Our target is a MoaF-like domain-containing protein from Pseudomonadota. The site we care about is a surface of strands, rich in aromatic and aliphatic side chains, together with the neighbouring loops.

Here is the target: MNTNSTPQKPLFAGRSFRVDYDGLSAHNIYSEDGESIHYAIVAGPYAGATGEARCAWQEISEGVYAISWQEADGATVVHVDDFVRGRSMAFFTAADKAFYRMQGPLTALADPSATQR

And here is our starting binder, a nanobody: EVQLVESGGGLVQPGGSLRLSCAASGFTISDYIVSWVRQAPGKGLEWIGRIDTEGDTAYNPSLKSLVTISRDNSKNTLYLQMNSLRAEDTATYYCARAKNKKPSYGYGWEAFDYWGQGTTVTVSS

Folding the sequences together gives this model.
């Protein structure tokens, strides 16, 4: 029927979110096209750390996204973010191959520059 | 053997101040990122703050104005200064050592490889 459809923008593009996992909280700030993330760790052993990465995403059901990136040292992060229910699961493989699974609330932030304070 | 031993807990009146200590043995405390963490009765763990190998501190934003972390390398000891204490500050306070010296995104409670046994602070009139 439609011969020219515009791909939907991912729900997280241009937005910022707080994730709260067991012992780790972060602010995740996504670029306008959703293809990069800037994050700030705001609670946990490495609070104060920041990072940037190109990220890839796939909508796996309505409002639920797999979002992944690789750190410069080879560590990998995969989020499964349910923006409808406000829940995140994350899978982190560290550079030394240690593997962590975490989950918790996913909350939209009103001001993407708030983490600078 | 690596050990962390907290001390300085006790009963304190609301509005009071208290300094907790965490004595490290079996490692040099300035070689690791070390945190203070607390657990109120019936609640989960709450991260308070940390000091890194450079001596820089970061704090839970909800506690930042109430706490100060410092380290005395000659005594291999970490401190937590708490001011303006309230009943909700009643908790067991732990120090915990981060396993990895390099920060990354996905490290939570499991990133701590050694924990002290804790010291209890009770804020009551």
């Amino acid at each position: 029927m439609n011969t020219n459809s515009t791909p939907q923008k991912p729900l997280f593009a241009g937005r910022s979110f707080r994730v709260d996992y067991d012992g780790l909280s972060a602010h995740n700030i996504y670029s306008e096209d959703g293809e990069s993330i800037h994050y700030a760790i705001v609670a946990g052993p490495y609070a104060g750390a920041t990072g940037e990465a190109r990220c890839a995403w796939q909508e796996i059901s309505e409002g639920v996204y797999a979002i992944s990136w690789q750190e410069a040292d080879g560590a990998t992060v995969v989020h499964v973010d349910d923006f409808v229910r406000g829940r995140s699961m994350a899978f982190f493989t560290a550079a030394d191959k240690a593997f962590y699974r975490m989950q918790g609330p996913l909350t939209a932030l009103a001001d993407p520059s708030a983490t600078q304070r | 053997e690596v050990q962390l031993v907290e001390s300085g807990g006790g009963l304190v009146q609301p509005g009071g101040s208290l300094r907790l200590s965490c004595a490290a043995s079996g490692f040099t405390i300035s070689d690791y990122i070390v945190s203070w963490v607390r657990q109120a009765p019936g609640k989960g763990l709450e991260w308070i703050g940390r000091i890194d190998t450079e001596g820089d501190t970061a704090y839970n934003p909800s506690l930042k104005s109430l706490v100060t972390i410092s380290r005395d390398n000659s005594k291999n000891t970490l401190y937590l200064q708490m001011n303006s204490l309230r009943a909700e500050d009643t908790a067991t306070y732990y120090c915990a050592r981060a396993k990895n010296k390099k920060p990354s995104y996905g490290y939570g409670w499991e990133a701590f490889d050694y924990w002290g046994q804790g010291t209890t602070v009770t804020v009551s009139s």

Every structure and binding change here is computed rather than measured. Numbering runs sequentially along each chain, without an antibody scheme.

At the start, the binder's CDR3 loop sets Tyr105 among the target's strands, lays Tyr107 against target Tyr46 and Phe92, and pairs the backbone of Trp109 with target Asp22. Binder Trp47 and Arg50 hold the target loop running from Gly44 to Ala47. Each candidate is built on, and compared with, the best design so far, which I call the template.

## Candidate 1

We begin with P103M, Y105H and G108M, which are predicted to diminish binding sharply. Binder Tyr105 hydrogen-bonds to target Asn28 and His79 and touches Trp69 and Val77. The smaller histidine gives these up and bonds to target Glu71, probably leaving the pocket underfilled despite new contacts from both methionines.

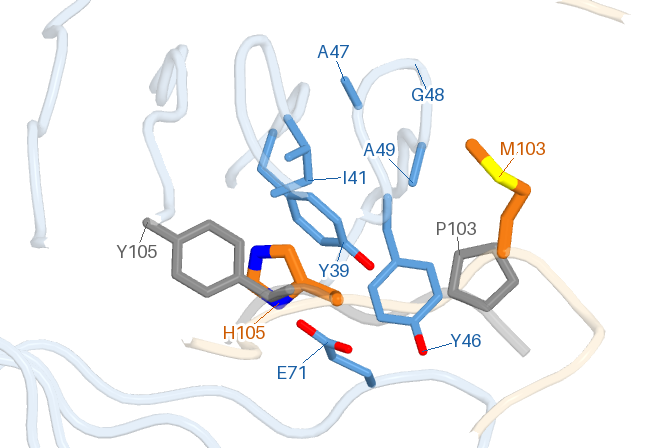
Y105H and P103M, with old side chains gray, new ones orange, and target residues including Tyr39, Tyr46 and Glu71 blue. In every panel, a dashed line is a polar contact in that particular model; the discussion ignores those that don't recur across predictions.

## Candidate 2

N100G, K102Y and E110K are predicted to diminish binding. The binder loses a backbone hydrogen bond to target Tyr46 and a salt bridge to target Asp73, and its new tyrosine offers little contact in return.

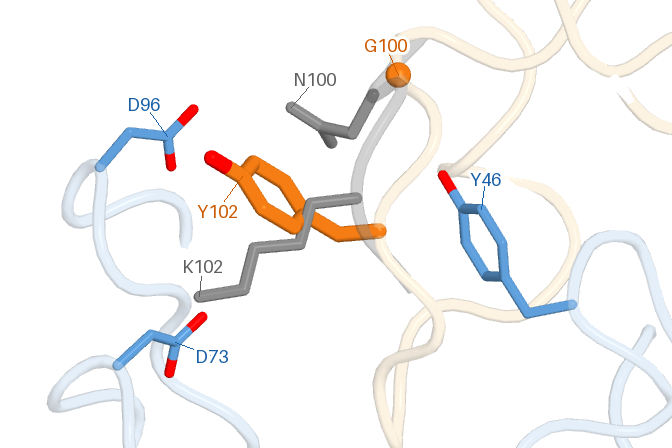
K102Y and N100G near target Tyr46, Asp73 and Asp96.

## Candidate 3

Next come I33T, N100G and W109T, predicted to diminish binding greatly. The original residues hold target Tyr46, Asp22 and Gly23. Smaller replacements may loosen both loops, but the complex is too uncertain to show new contacts.

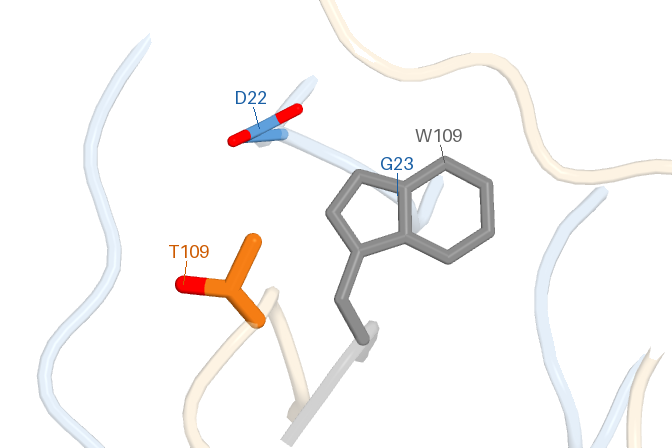
W109T beside target Asp22 and Gly23.

## Candidate 4

Together, N100E, K102G and W109M are predicted to diminish binding steeply. The salt bridge to target Asp73 disappears, as do hydrogen bonds to target Asp22, Gly44 and Tyr46, so the cost is plausibly shared.

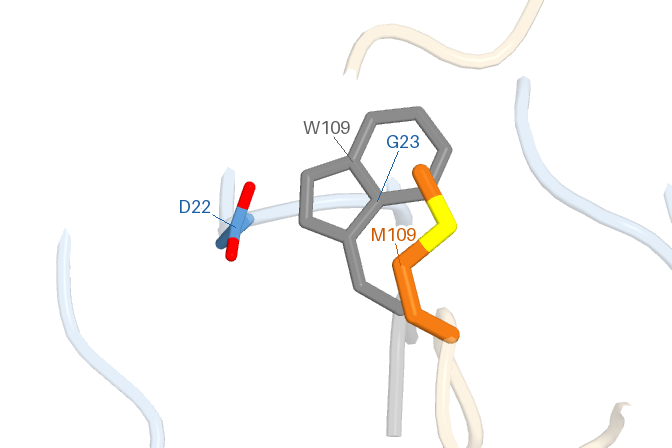
W109M with target Asp22 and Gly23.

## Candidate 5

What about K102R, P103R and W109Y? They are predicted to diminish binding substantially. Binder Arg102 keeps the charge but loses the bridge to target Asp73, while binder Tyr109 stays against target Asp22 without the backbone bond. Similar chemistry need not preserve geometry.

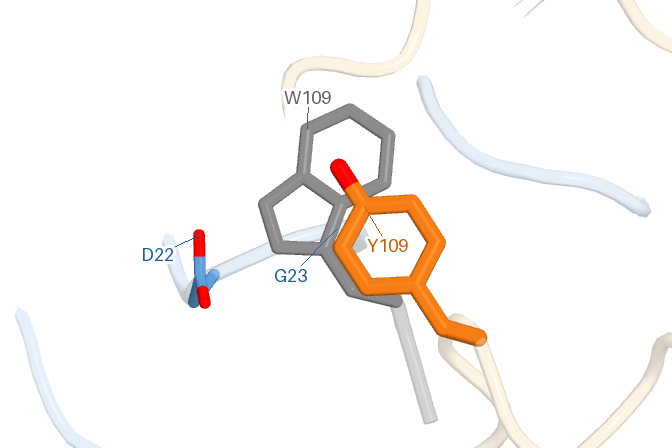
W109Y next to target Asp22 and Gly23.

## Candidate 6

The mutations S35W, Y107D and W109N are predicted to diminish binding severely. The binder cannot be placed reliably. Two of its interface rings become small polar groups, and aspartate probably suits the greasy patch around target Phe92 poorly.

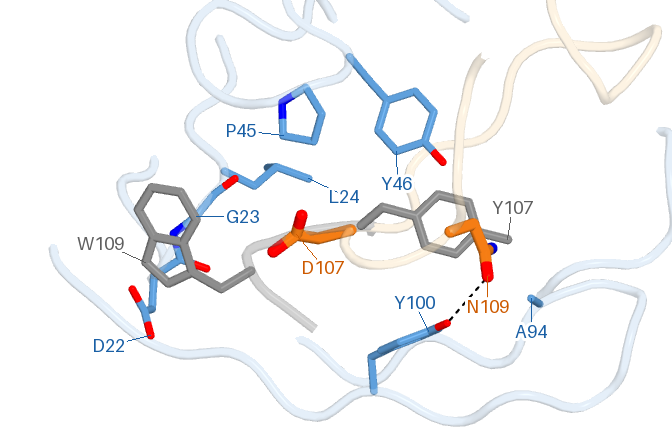
Y107D and W109N with target Asp22, Tyr46 and Tyr100.

## Candidate 7

Now take R50L, Y105I and G108M, which are predicted to diminish binding. Binder Leu50 cannot replace arginine's hydrogen bond to the backbone of target Ala47. Binder Ile105 reaches only target Val77 and Phe92, suggesting that hydrophobicity alone does not satisfy this pocket.

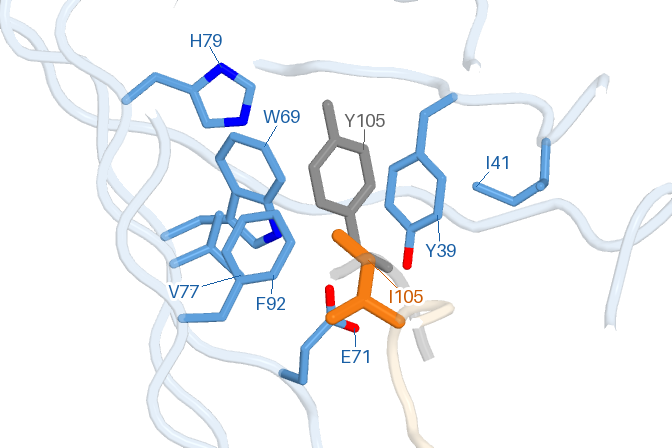
Y105I among target Tyr39, Trp69, Val77 and Phe92.

## Candidate 8

K99R, W109F and E110H are predicted to boost binding, and all three enter the template. Binder Phe109 keeps tryptophan's contacts, including the backbone bond to target Asp22. Binder His110 retains target Tyr100 and adds Met102, while binder Arg99 only grazes the surface. A ring may suit that largely nonpolar patch better than glutamate, though no mutation is tested alone.

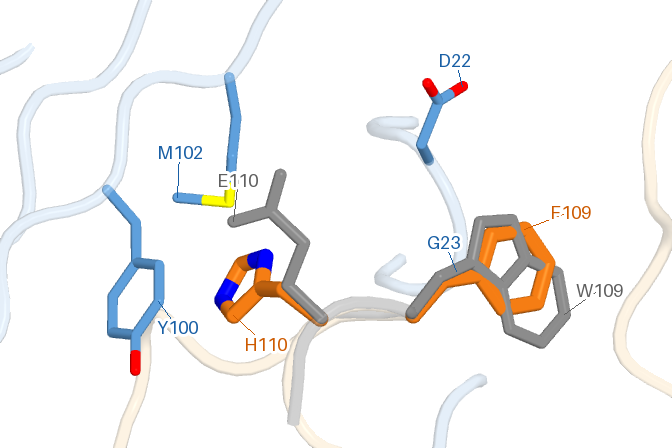
W109F and E110H with target Asp22, Gly23, Tyr100 and Met102.

## Candidate 9

On this template, F109M, H110P and A111G are predicted to diminish binding sharply. The backbone bond to target Asp22 survives, but proline loses target Met102 and glycine loses target Pro45. Both could also disturb the shape of CDR3.

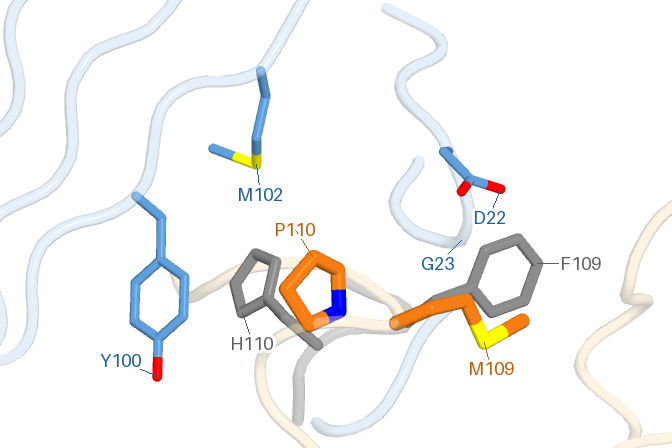
F109M and H110P near target Asp22, Tyr100 and Met102.

## Candidate 10

S35M, Y105M and Y107M are predicted to diminish binding greatly. No dependable arrangement emerges, so I can only infer that flexible methionines poorly replace two broad tyrosine rings.

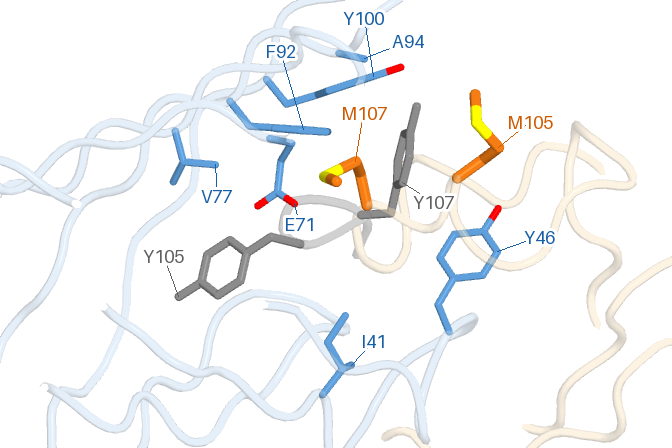
Y105M and Y107M overlaid on the template's pose, near target Tyr46, Val77 and Phe92.

## Candidate 11

Combining R50M, A98F and N100L is predicted to diminish binding heavily. Binder Met50 touches target Tyr46 but forfeits the hydrogen bond to Ala47, and binder Phe98 finds no lasting partner. Other contacts along this target loop rearrange, suggesting that the binder shifts.

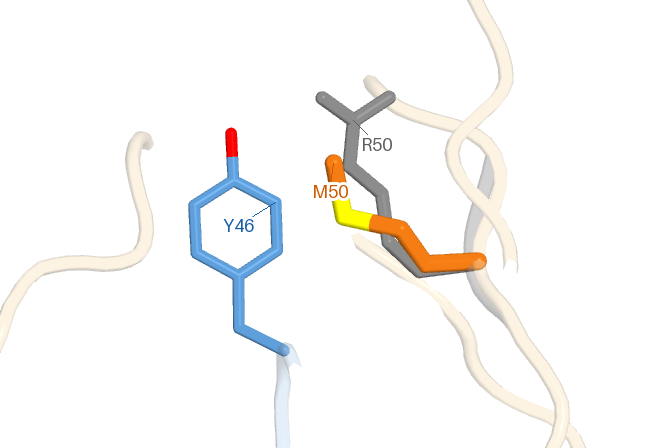
R50M beside target Tyr46, with the old binder overlaid on the new pose.

## Candidate 12

Then come I33Y, A98V and P103F, predicted to boost binding, and we carry all three forward. Where proline meets only target Tyr46, binder Phe103 also reaches target Tyr39, Ile41 and Ala49. Binder Val98 settles against target Pro45 and Tyr46, and binder Tyr33 maintains contact with the latter. Fuller hydrophobic packing plausibly outweighs the hydrogen bond lost between binder Tyr105 and target His79.

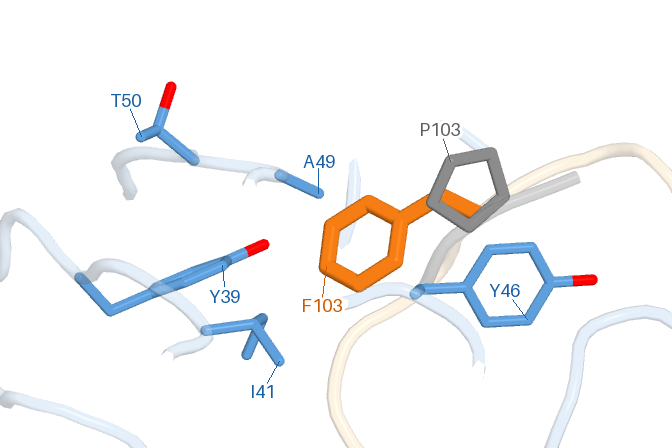
P103F among target Tyr39, Ile41, Tyr46 and Ala49.

## Candidate 13

R50L, H110E and F112V are predicted to diminish binding steeply. They remove, respectively, the bond to target Ala47 and the packing against target Met102 and Pro45. Backbone bonds to target Asp22 and Tyr46 also vanish, so the disturbance seems to spread.

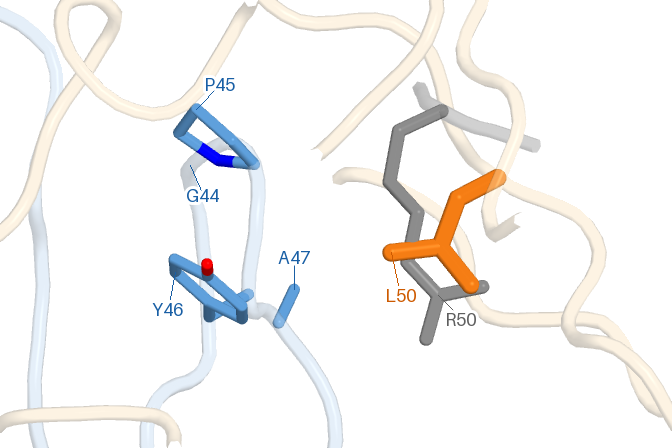
R50L along the target loop from Gly44 to Ala47.

## Candidate 14

How about Y33N, Y105L and F112L? These are predicted to diminish binding substantially. Binder Leu112 still meets target Pro45, but binder Asn33 leaves target Tyr46. Binder Leu105 keeps only target Tyr39 and Trp69, and has no hydroxyl to offer target Asn28.

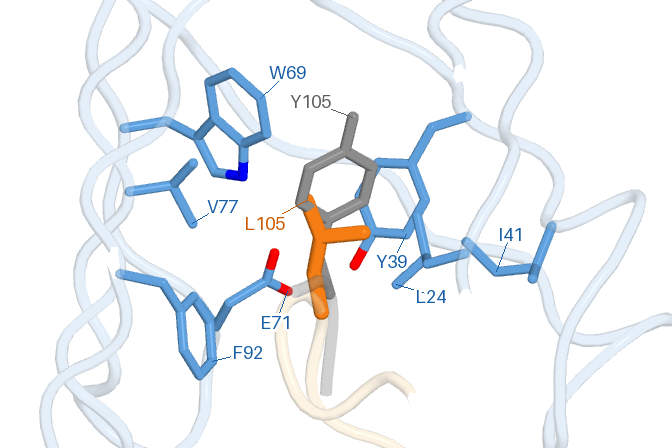
Y105L among target Tyr39, Ile41, Trp69 and Val77.

## Candidate 15

The set F103Y, G106L and F109K is predicted to diminish binding severely. Its placement is uncertain, so contacts cannot explain why. Leucine might crowd the space where binder Gly106 skims target Leu24, Phe92 and Met102.

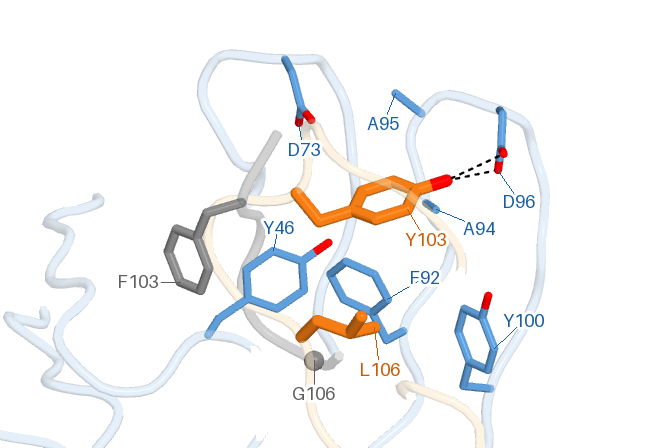
F103Y and G106L near target Tyr46, Asp73 and Phe92.

## Candidate 16

Introducing K101W, F109Y and H110Y is predicted to diminish binding greatly. Binder Trp101 gains a backbone bond to target Tyr46, but binder Tyr110 misses target Met102. As in candidate 5, binder Tyr109 lacks the backbone bond to target Asp22.

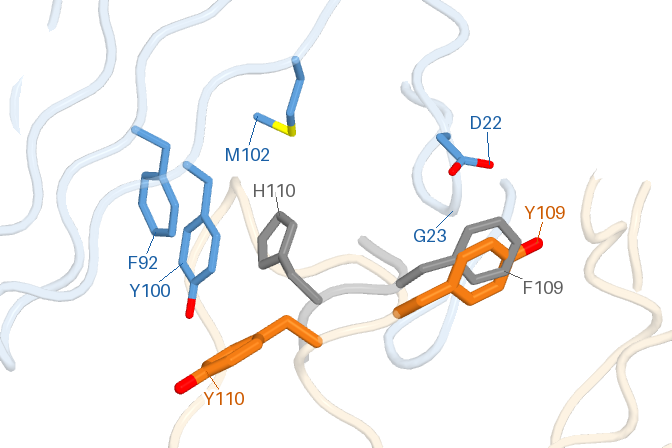
F109Y and H110Y with target Asp22, Tyr100 and Met102.

## Candidate 17

Y33I, R99K and Y105R are predicted to diminish binding sharply. The first two restore starting residues. Binder Arg105 forms a salt bridge with target Glu71 but abandons Ala26, Asn28, Trp69 and Val77, and its neighbours lose target Phe92. The charge pair apparently cannot make up for the lost fit.

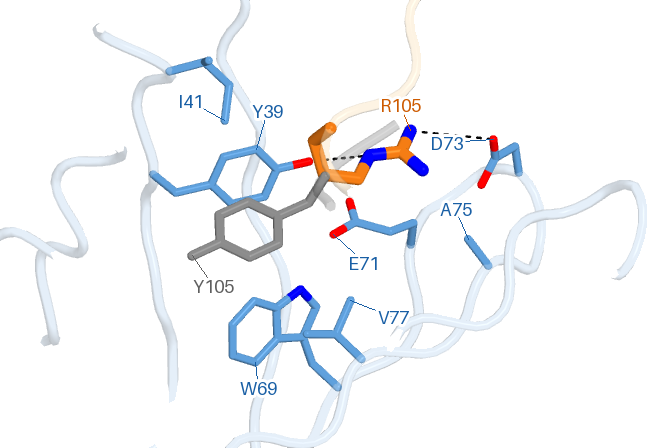
Y105R near target Tyr39, Trp69 and Glu71.

## What this target wants

The best design is candidate 12, carrying I33Y, A98V, K99R, P103F, W109F and E110H. It has a confidently modelled interface and is predicted to bind far better than the start.

Its sequence is: EVQLVESGGGLVQPGGSLRLSCAASGFTISDYYVSWVRQAPGKGLEWIGRIDTEGDTAYNPSLKSLVTISRDNSKNTLYLQMNSLRAEDTATYYCARVRNKKFSYGYGFHAFDYWGQGTTVTVSS

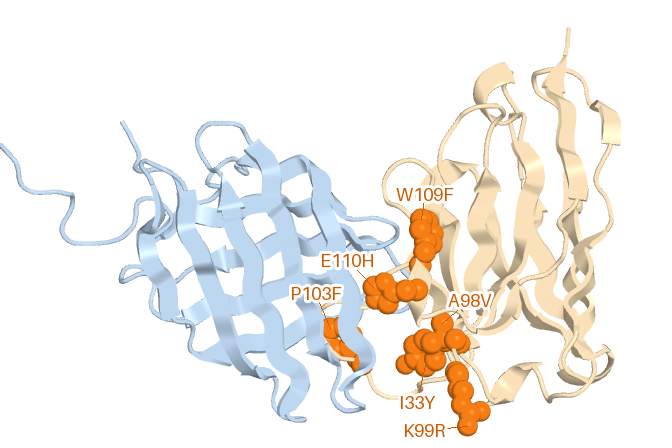
The final complex, with the target pale blue, the binder pale orange and side chains that differ from the start as orange spheres.

Because mutations always arrive together, the lessons for single positions are inferences. The predictions favor tyrosine at binder position 105, filling the strand pocket and bonding to target Asn28, and another at 107, spanning target Tyr46 and Phe92. They also favor enclosing target Pro45 and Tyr46 with binder Tyr33, Val98, Phe103, Ala111 and Phe112, while binder Trp47 and Arg50 hydrogen-bond to that loop's backbone. Binder position 109 fares best with phenylalanine or tryptophan, its backbone paired with target Asp22, and position 110 with a histidine reaching target Tyr100 and Met102.

The predictions disfavor smaller, aliphatic or charged replacements for the binder's Tyr105 and Tyr107, nonpolar replacements for its Arg50, and tyrosine or nonaromatic residues at its position 109. What they favor is closer packing around anchors that stay in place.